Antibody Fv substitutions against ribosomal protein bL21

The target is bacterial large ribosomal subunit protein bL21.

Target sequence: MFAIIRTGGKQYRVAQNDTLLVEKLDAKEGDTVKFDDVLFAEGGKKASVIGKVVSQLRADKILIMKKKRRKHYKRTIGHRQHLTKVEITEVKSA

Starting antibody, numbered sequentially along each chain: VH: QVQLQESGPGLVKPSETLSLTCTVSGGSMRYAYWSWIRQPPGKGLEWIGYIKSNGYTYYNPSLKSRVTISVDTSKKQFSLKLSSVTAADTAVYYCARQSPYSPGLAFGIWGQGTMVTVSS VL: QSALTQPASVSGSPGQSITISCTGTSSDVGGFDFVSWYQQHPGKAPKFMIYDVSKRPSGVSNRFSGSKSGNTASLTISGLQAEDEADYYCSSFAGSRLVAFGGGTKLTVL

Co-folded model of the target and the binder:
């Protein structure tokens, strides 16, 4: 079973055991997170979408490392978005 | 840089099973949907299904009863079997890497395609 | 038949802008941001051109832009060149079918 969720202004197709990088969630590694904004659920009903926080990341470290290799980037991105890596543990009919 | 190559027989007899393999080079198979897509001659594209490196699959409902997709992560390969073929299954078959996470569901990297003809 | 409607053909002259439409429903193109565009030259695999309605992958010319309004997505090609002559396919999230493609549009550069 899969669903489409919206979080942090972006849409994600999710199924059990999928891993996502979403906008930072206020949670610790290991915490359970419920995604409330479900736009579509397979089977035509509401779905319960539950994830587990795997890690807290900064996407700007990955992007900044690539951009800093080009010495012409004096305007390269500082304080960019922080991301949360989440594993989807449950997608079930509500 | 990920590259994909299809391989398999180009001719299959009616009622038999079409079998293709896609070899993935460069990069990891993790965090991606490994898809099969087909295109009948002179016609449009049809998504068949995908597999993840953990073996989980999702198939187009119109083909689900005849489709099996499998993966061998040690060889970095995934395969398509389509049973009970007819002339309607004659097409170019592509493997593709579908976006490693949403948003998208987009097919960012394609193989070159292989023609499969279903003929007596 | 395709779930997404594209014109069968469009044409333009070098240097002009053209737009290719992709019309679905509120349950696919209208309701979700999973719209992509692919270019296919004869005998070649499709090439990834646009994702998430309007985003360009690395290496794709900024002459290619995407948008959507209501249930219709659009691919616009500005500064049309002879090399742009190809078939163009949209795709969208399509519910239980996950992804559906449009029927394709042949672009001719006159």
């Amino acid at each position: 079973m899969f669903a489409i969720i919206r979080t942090g202004g972006k849409q994600y197709r999710v199924a059990q055991n999928d891993t996502l990088l979403v906008e930072k969630l206020d949670a610790k590694e290991g915490d359970t997170v419920k995604f409330d904004d479900v736009l579509f659920a397979e089977g035509g009903k509401k779905a319960s979408v539950i994830g587990k926080v795997v890690s807290q990341l900064r996407a700007d470290k990955i992007l900044i490392m690539k951009k800093k290799r080009r010495k012409h980037y004096k305007r390269t991105i500082g304080h960019r978005q922080h991301l949360t890596k989440v594993e989807i543990t449950e997608v079930k009919s509500a | 840089q990920v590259q994909l190559q299809e391989s398999g027989p180009g001719l299959v007899k009616p009622s038999e099973t079409l079998s293709l393999t896609c070899t993935v080079s460069g990069g990891s198979m993790r965090y991606a949907y490994w898809s099969w897509i087909r295109q009948p001659p002179g016609k449009g594209l049809e998504w068949i299904g995908y597999i993840k490196s953990n073996g989980y699959t999702y198939y187009n409902p119109s083909l689900k009863s005849r489709v099996t997709i499998s993966v061998d992560t040690s060889k970095k390969q995934f395969s398509l079997k389509l049973s009970s073929v007819t002339a309607a299954d004659t097409a170019v078959y592509y493997c593709a890497r579908q976006s490693p996470y949403s948003p998208g569901l987009a097919f960012g990297i394609w193989g070159q395609g292989t023609m499969v003809t279903v003929s007596s | 038949q395709s779930a997404l409607t594209q014109p069968a053909s469009v044409s333009g002259s070098p240097g002009q802008s053209i737009t290719i439409s992709c019309t679905g429903t509120s349950s696919d193109v209208g309701g979700f941001d999973f719209v992509s565009w692919y270019q296919q030259h004869p005998g070649k695999a499709p090439k990834f051109m646009i994702y998430d309605v309007s985003k360009r992958p690395s290496g794709v010319s900024n002459r290619f832009s995407g948008s959507k309004s209501g249930n219709t997505a659009s691919l616009t090609i500005s500064g049309l060149q002879a090399e742009d002559e190809a078939d163009y396919y949209c795709s969208s999230f399509a519910g239980s079918r996950l992804v559906a493609f449009g029927g394709g549009t042949k672009l001719t550069v006159l």

All structures and outcomes are computed rather than measured, with each effect drawn from a comparison of predicted interfaces.

1. What does VH Tyr33Asn/Tyr50Lys/Pro103Lys with VL Gly95Asn do to the starting design? Prediction: It is expected to hurt, so the start remains the incumbent. VH Tyr33 in CDR-H1 and Tyr50 in CDR-H2 pack against and hydrogen-bond to target Asp18 and Arg13, respectively; their replacements do neither. VH 103 makes no lasting contact either way, and VL 95 stays marginal. Losing the tyrosines probably matters most, although contacts with target Asn17 and Thr19 also disappear.

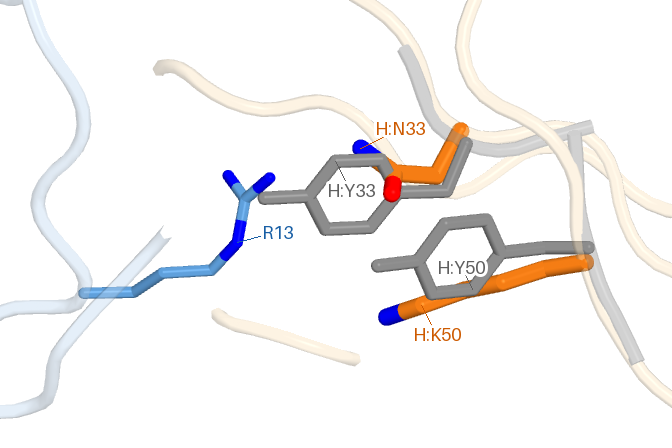
VH Tyr33Asn/Tyr50Lys near target Arg13, with the old binder overlaid on the new pose, old side chains gray, new ones orange and target residues blue. These views use one predicted model apiece and draw its polar contacts as dashes; the text follows the consensus of the predictions, so the two can differ.

2. How does VH Tyr58Asn/Pro103Ser/Leu105Arg with VL Phe93Asp fare? Prediction: The calculation strongly disfavors it and finds no reliable binding arrangement. In the incumbent, VL Phe93 in CDR-L3 lies against target Phe2, Ile4 and Phe40, and VH Leu105 against target Arg13. A carboxylate on that hydrophobic patch and an arginine beside another arginine are both plausible liabilities, but neither is isolated.

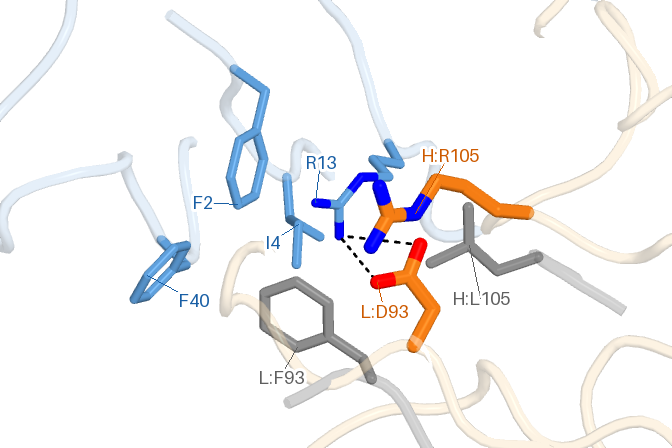
VH Leu105Arg and VL Phe93Asp with target Phe2, Ile4, Arg13 and Phe40.

3. What follows from VH Arg30Ser? Prediction: Modelled binding is essentially unchanged, and the incumbent stays. Neither side chain at this CDR-H1 position engages the target steadily, which may explain the tolerance. VH Tyr101 gains contact with target Tyr12 without evident benefit.

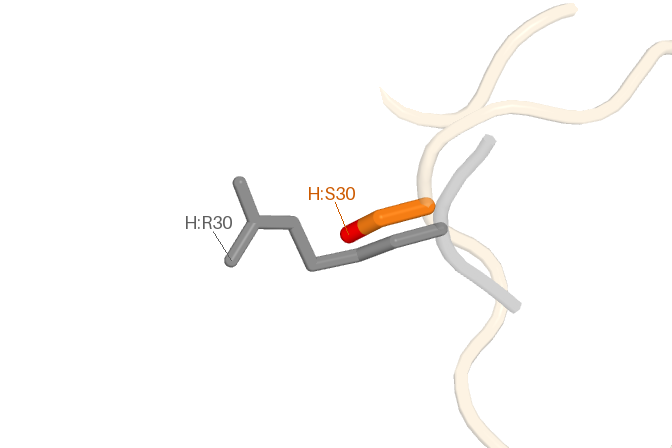
VH Arg30Ser, with no target residue near enough to draw.

4. What is the effect of VL Asp33Gly? Prediction: The variant is far less likely to bind, by the model, and cannot be placed with confidence. This CDR-L1 aspartate rests against target Gln11 and makes a backbone hydrogen bond to it. Glycine removes the side chain and may loosen the loop that positions that bond.

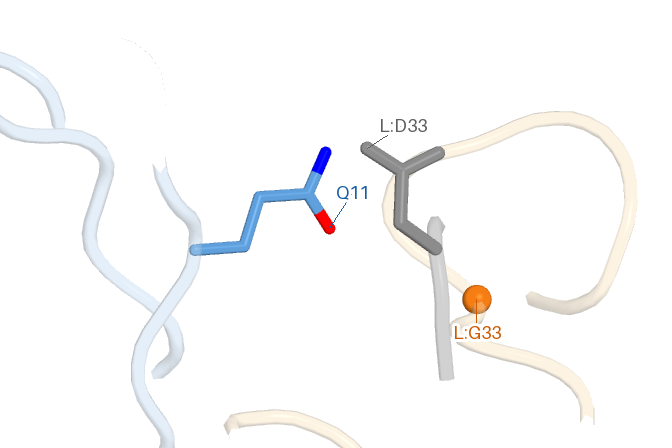
VL Asp33Gly beside target Gln11, overlaid on the incumbent's pose.

5. How does VH Gly104Tyr compare with the incumbent? Prediction: It is favored by the calculation and becomes the incumbent. The CDR-H3 glycine has no persistent contact, whereas tyrosine reaches target Tyr12 and Arg13. Aromatic rings pack well against other rings and arginine's flat guanidinium, which probably explains the gain. Elsewhere, VH Tyr56 switches its hydrogen bond from target Asn17 to Glu42, VH Tyr58 loses its own to that glutamate, and VH Tyr31 leaves target Thr19.

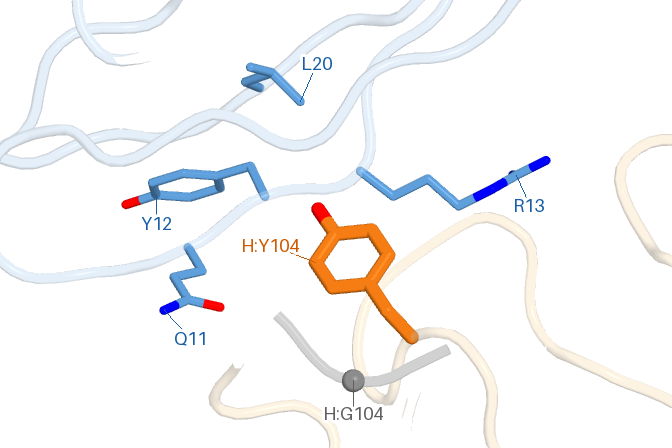
VH Gly104Tyr with target Gln11, Tyr12, Arg13 and Leu20.

6. What happens with VH Tyr58Asn alone? Prediction: The substitution is expected to hurt and is not kept. The CDR-H2 tyrosine sits against target Phe2 and Glu42, while the shorter asparagine holds neither in this variant. Lost packing is the likely cost.

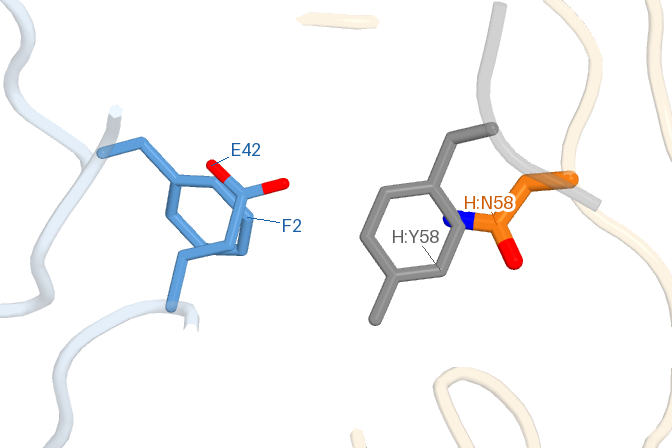
VH Tyr58Asn with target Phe2 and Glu42.

7. What about VH Tyr101His/Leu105Asp with VL Phe32Gln/Phe34Trp? Prediction: This set is heavily disfavored, and the calculation yields no dependable complex. In the incumbent's CDR-L1, VL Phe32 covers target Ile4, Leu39 and Phe40, and VL Phe34 meets target Ile4, Gln11 and Tyr12. Glutamine may be too polar and tryptophan too bulky, though the CDR-H3 substitutions could also contribute.

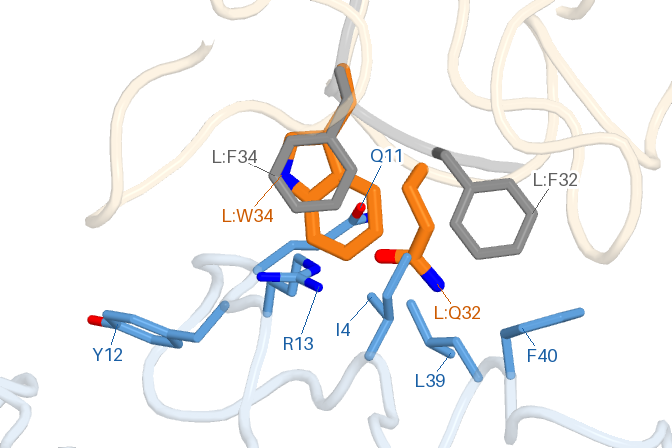
VL Phe32Gln/Phe34Trp overlaid on the incumbent's pose, with target Ile4, Gln11, Tyr12, Arg13, Leu39 and Phe40.

8. What does VH Leu105Gly do? Prediction: By the model, binding becomes less likely, and the incumbent stands. This CDR-H3 leucine leans on target Arg13, and glycine loses the contact. The missing nonpolar surface, perhaps with added loop flexibility, could account for the decline.

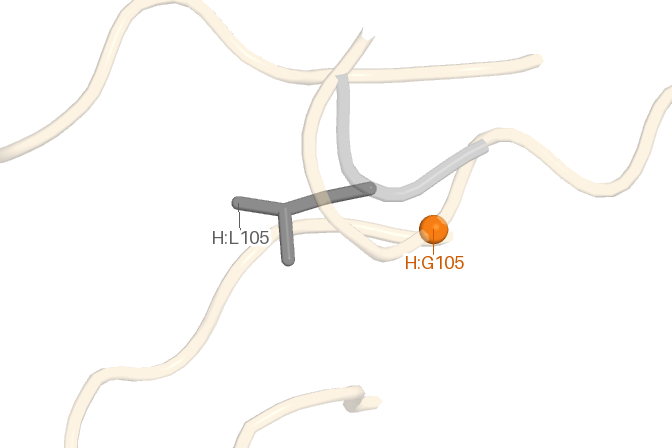
VH Leu105Gly, with the old binder overlaid on the new pose and no target residue close enough to draw.

9. How does VH Tyr33Leu/Tyr58Phe with VL Asp33Gly/Phe93Leu fare? Prediction: It is expected to hurt greatly, leaving the antibody's placement uncertain. It removes the VH Tyr33 ring from target Arg13 and the VL Phe93 ring from the hydrophobic patch. However, VL Asp33Gly is strongly disfavored alone in variant 4, so this result says little about either leucine.

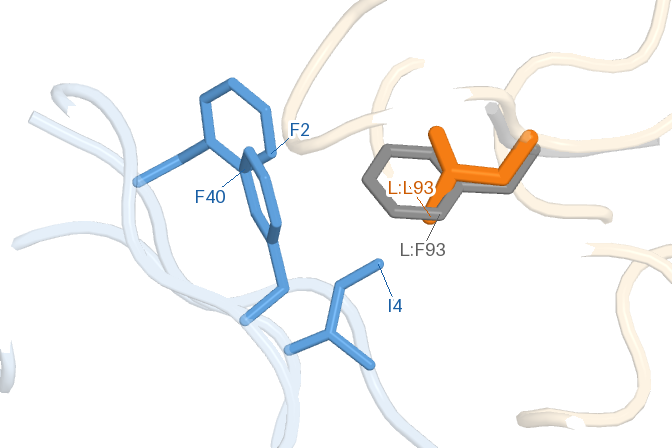
VL Phe93Leu overlaid on the incumbent's pose, with target Phe2, Ile4 and Phe40.

10. What comes of VH Arg30Ser/Tyr58Asn with VL Pro57Ala/Phe93Ser? Prediction: The model makes binding much less likely and settles on no convincing arrangement. VH Arg30 and VL Pro57 have no stable target contacts to lose. Small, polar serine at VL 93 probably cannot cover target Phe2, Ile4 and Phe40, which may compound the cost of VH Tyr58Asn in variant 6.

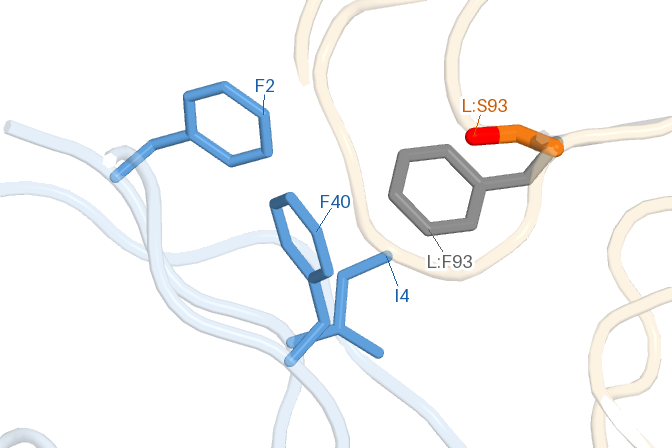
VL Phe93Ser overlaid on the incumbent's pose, with target Phe2, Ile4 and Phe40.

11. What about VH Tyr58Asn/Gln98Asp/Phe107Leu with VL Pro57Ala? Prediction: The combination is expected to help, and all four substitutions enter the incumbent. In CDR-H3, VH Asp98 forms a salt bridge with target Arg13 where glutamine has no lasting contact. VH Asn58 now keeps the packing against target Phe2 and adds a hydrogen bond to target Glu42, while VH Leu107 and VL Ala57 remain unengaged. VH Lys52 and VL Asp33 gain hydrogen bonds to the target's Gln16 backbone and Gln11, respectively, though some packing against target Tyr12 and Leu39 is lost. The new charge pair is a plausible driver, since VH Tyr58Asn alone is disfavored, but no variant isolates it.

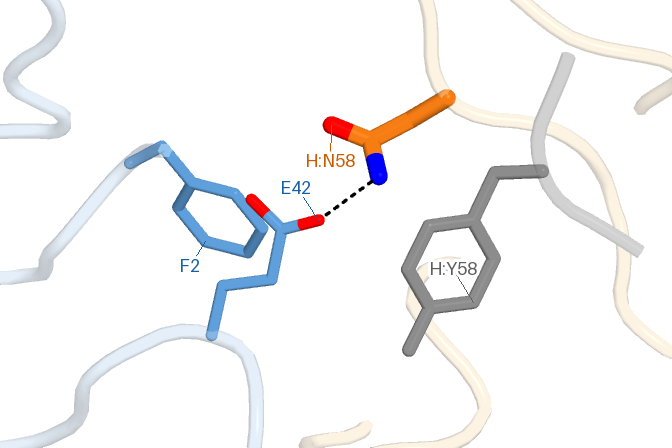
VH Tyr58Asn with target Phe2 and Glu42.

12. What is the effect of VH Pro100Leu/Tyr104Phe/Leu105Gly with VL Phe93Asp? Prediction: It is sharply disfavored by the calculation, with no trustworthy complex to inspect. Aspartate again replaces the ring facing target Phe2, Ile4 and Phe40, and VH Leu105Gly is already disfavored in variant 8. These likely costs obscure whether VH Tyr104 needs its hydroxyl beside target Arg13.

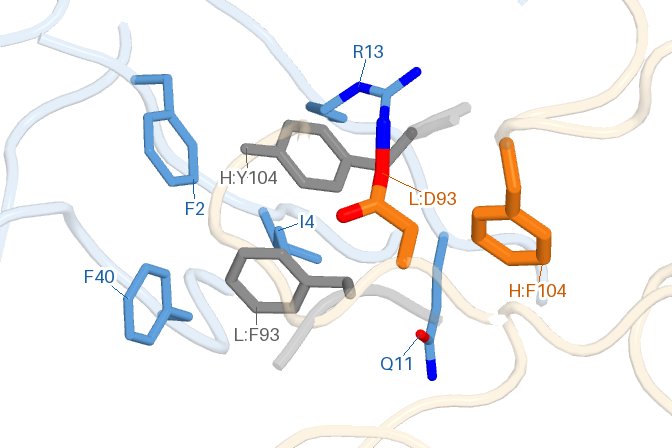
VL Phe93Asp and VH Tyr104Phe with target Phe2, Ile4, Gln11, Arg13 and Phe40.

13. How does VL Phe32Tyr compare? Prediction: The calculation finds little difference, and phenylalanine is retained. Tyrosine still packs against target Phe40 but gives up target Ile4. Keeping an aromatic ring may be what makes the added hydroxyl tolerable.

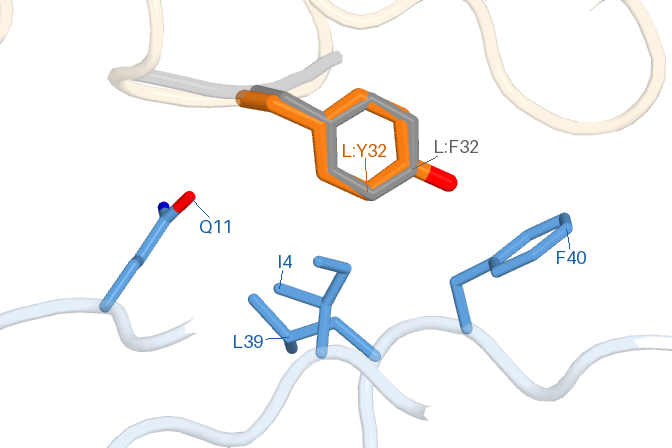
VL Phe32Tyr with target Ile4, Gln11, Leu39 and Phe40.

14. What happens with VH Tyr50Leu/Lys52Trp and VL Phe32Leu/Phe93Pro? Prediction: The variant is far less likely to bind, by the model, and sits differently on the target. Tryptophan at VH 52 loses lysine's salt bridge to target Asp18 and hydrogen bond to the target's Gln16 backbone, and VH Tyr33 also disengages. VL Pro93 retains only target Phe40, although VL Leu32 covers target Ile4, Leu39 and Phe40. New contacts, including a hydrogen bond from VH Ser102 to target Arg13, apparently cannot compensate.

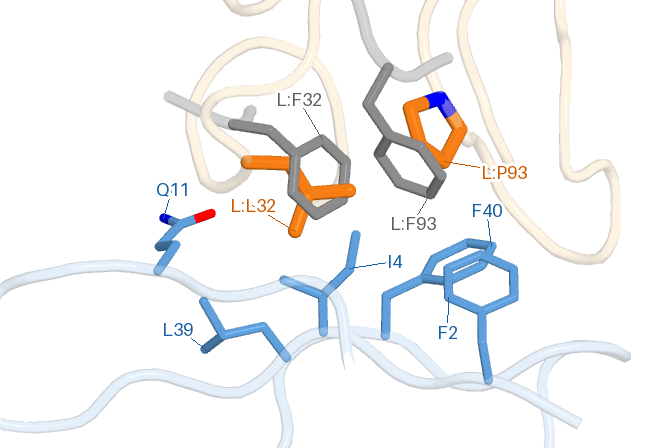
VL Phe32Leu/Phe93Pro with target Phe2, Ile4, Gln11, Leu39 and Phe40.

15. What follows from VH Asn58Leu with VL Asp33Gln/Phe34Ile/Ser96Arg? Prediction: It is expected to hurt badly, and no credible binding geometry emerges. Leucine cannot reproduce the side-chain hydrogen bonding of VH Asn58 beside target Glu42. VL Asp33 and Phe34 both hold target Gln11, so replacing them may undo that grip, whereas VL Ser96 only grazes target Phe40. The individual costs cannot be separated.

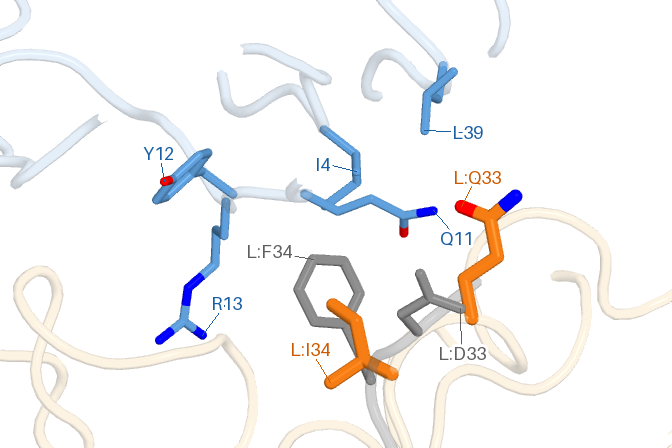
VL Asp33Gln/Phe34Ile overlaid on the incumbent's pose, with target Ile4, Gln11, Tyr12, Arg13 and Leu39.

The best design overall is variant 11, carrying VH Tyr58Asn/Gln98Asp/Gly104Tyr/Phe107Leu and VL Pro57Ala. The calculation strongly favors it over the start, and its interface is predicted with moderate confidence.

Final sequence: VH: QVQLQESGPGLVKPSETLSLTCTVSGGSMRYAYWSWIRQPPGKGLEWIGYIKSNGYTNYNPSLKSRVTISVDTSKKQFSLKLSSVTAADTAVYYCARDSPYSPYLALGIWGQGTMVTVSS VL: QSALTQPASVSGSPGQSITISCTGTSSDVGGFDFVSWYQQHPGKAPKFMIYDVSKRASGVSNRFSGSKSGNTASLTISGLQAEDEADYYCSSFAGSRLVAFGGGTKLTVL

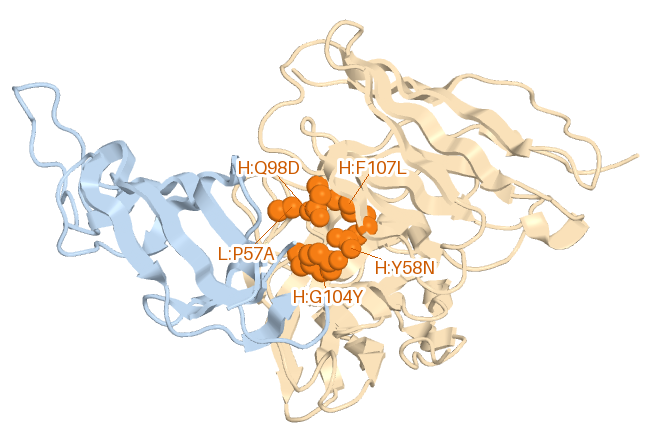
The final complex, with the target pale blue, the binder pale orange and side chains that differ from the start as orange spheres.

Against this target, the predictions favor aromatic cover for its hydrophobic strand residues Ile4 and Phe40 and the nearby Phe2, supplied by VL Phe32, Phe34 and Phe93, with tyrosine tolerated at VL 32. They favor VL Asp33 against target Gln11. Around target Arg13, they favor a ring at VH 104 and leucine over glycine at VH 105, both supported by single substitutions, and probably an acid at VH 98.

The favored design also meets target Asp18 with a positive charge from VH Lys52 and a hydrogen bond from VH Tyr33, and target Glu42 with hydrogen bonds from VH Tyr56 and Asn58. That asparagine is favored only together with the other substitutions of variant 11. The predictions argue against glycine at VL 33 or VH 105, stripping the partners of target Asp18, and replacing VL Phe93: every variant lacking that ring is strongly disfavored, although each carries other substitutions too.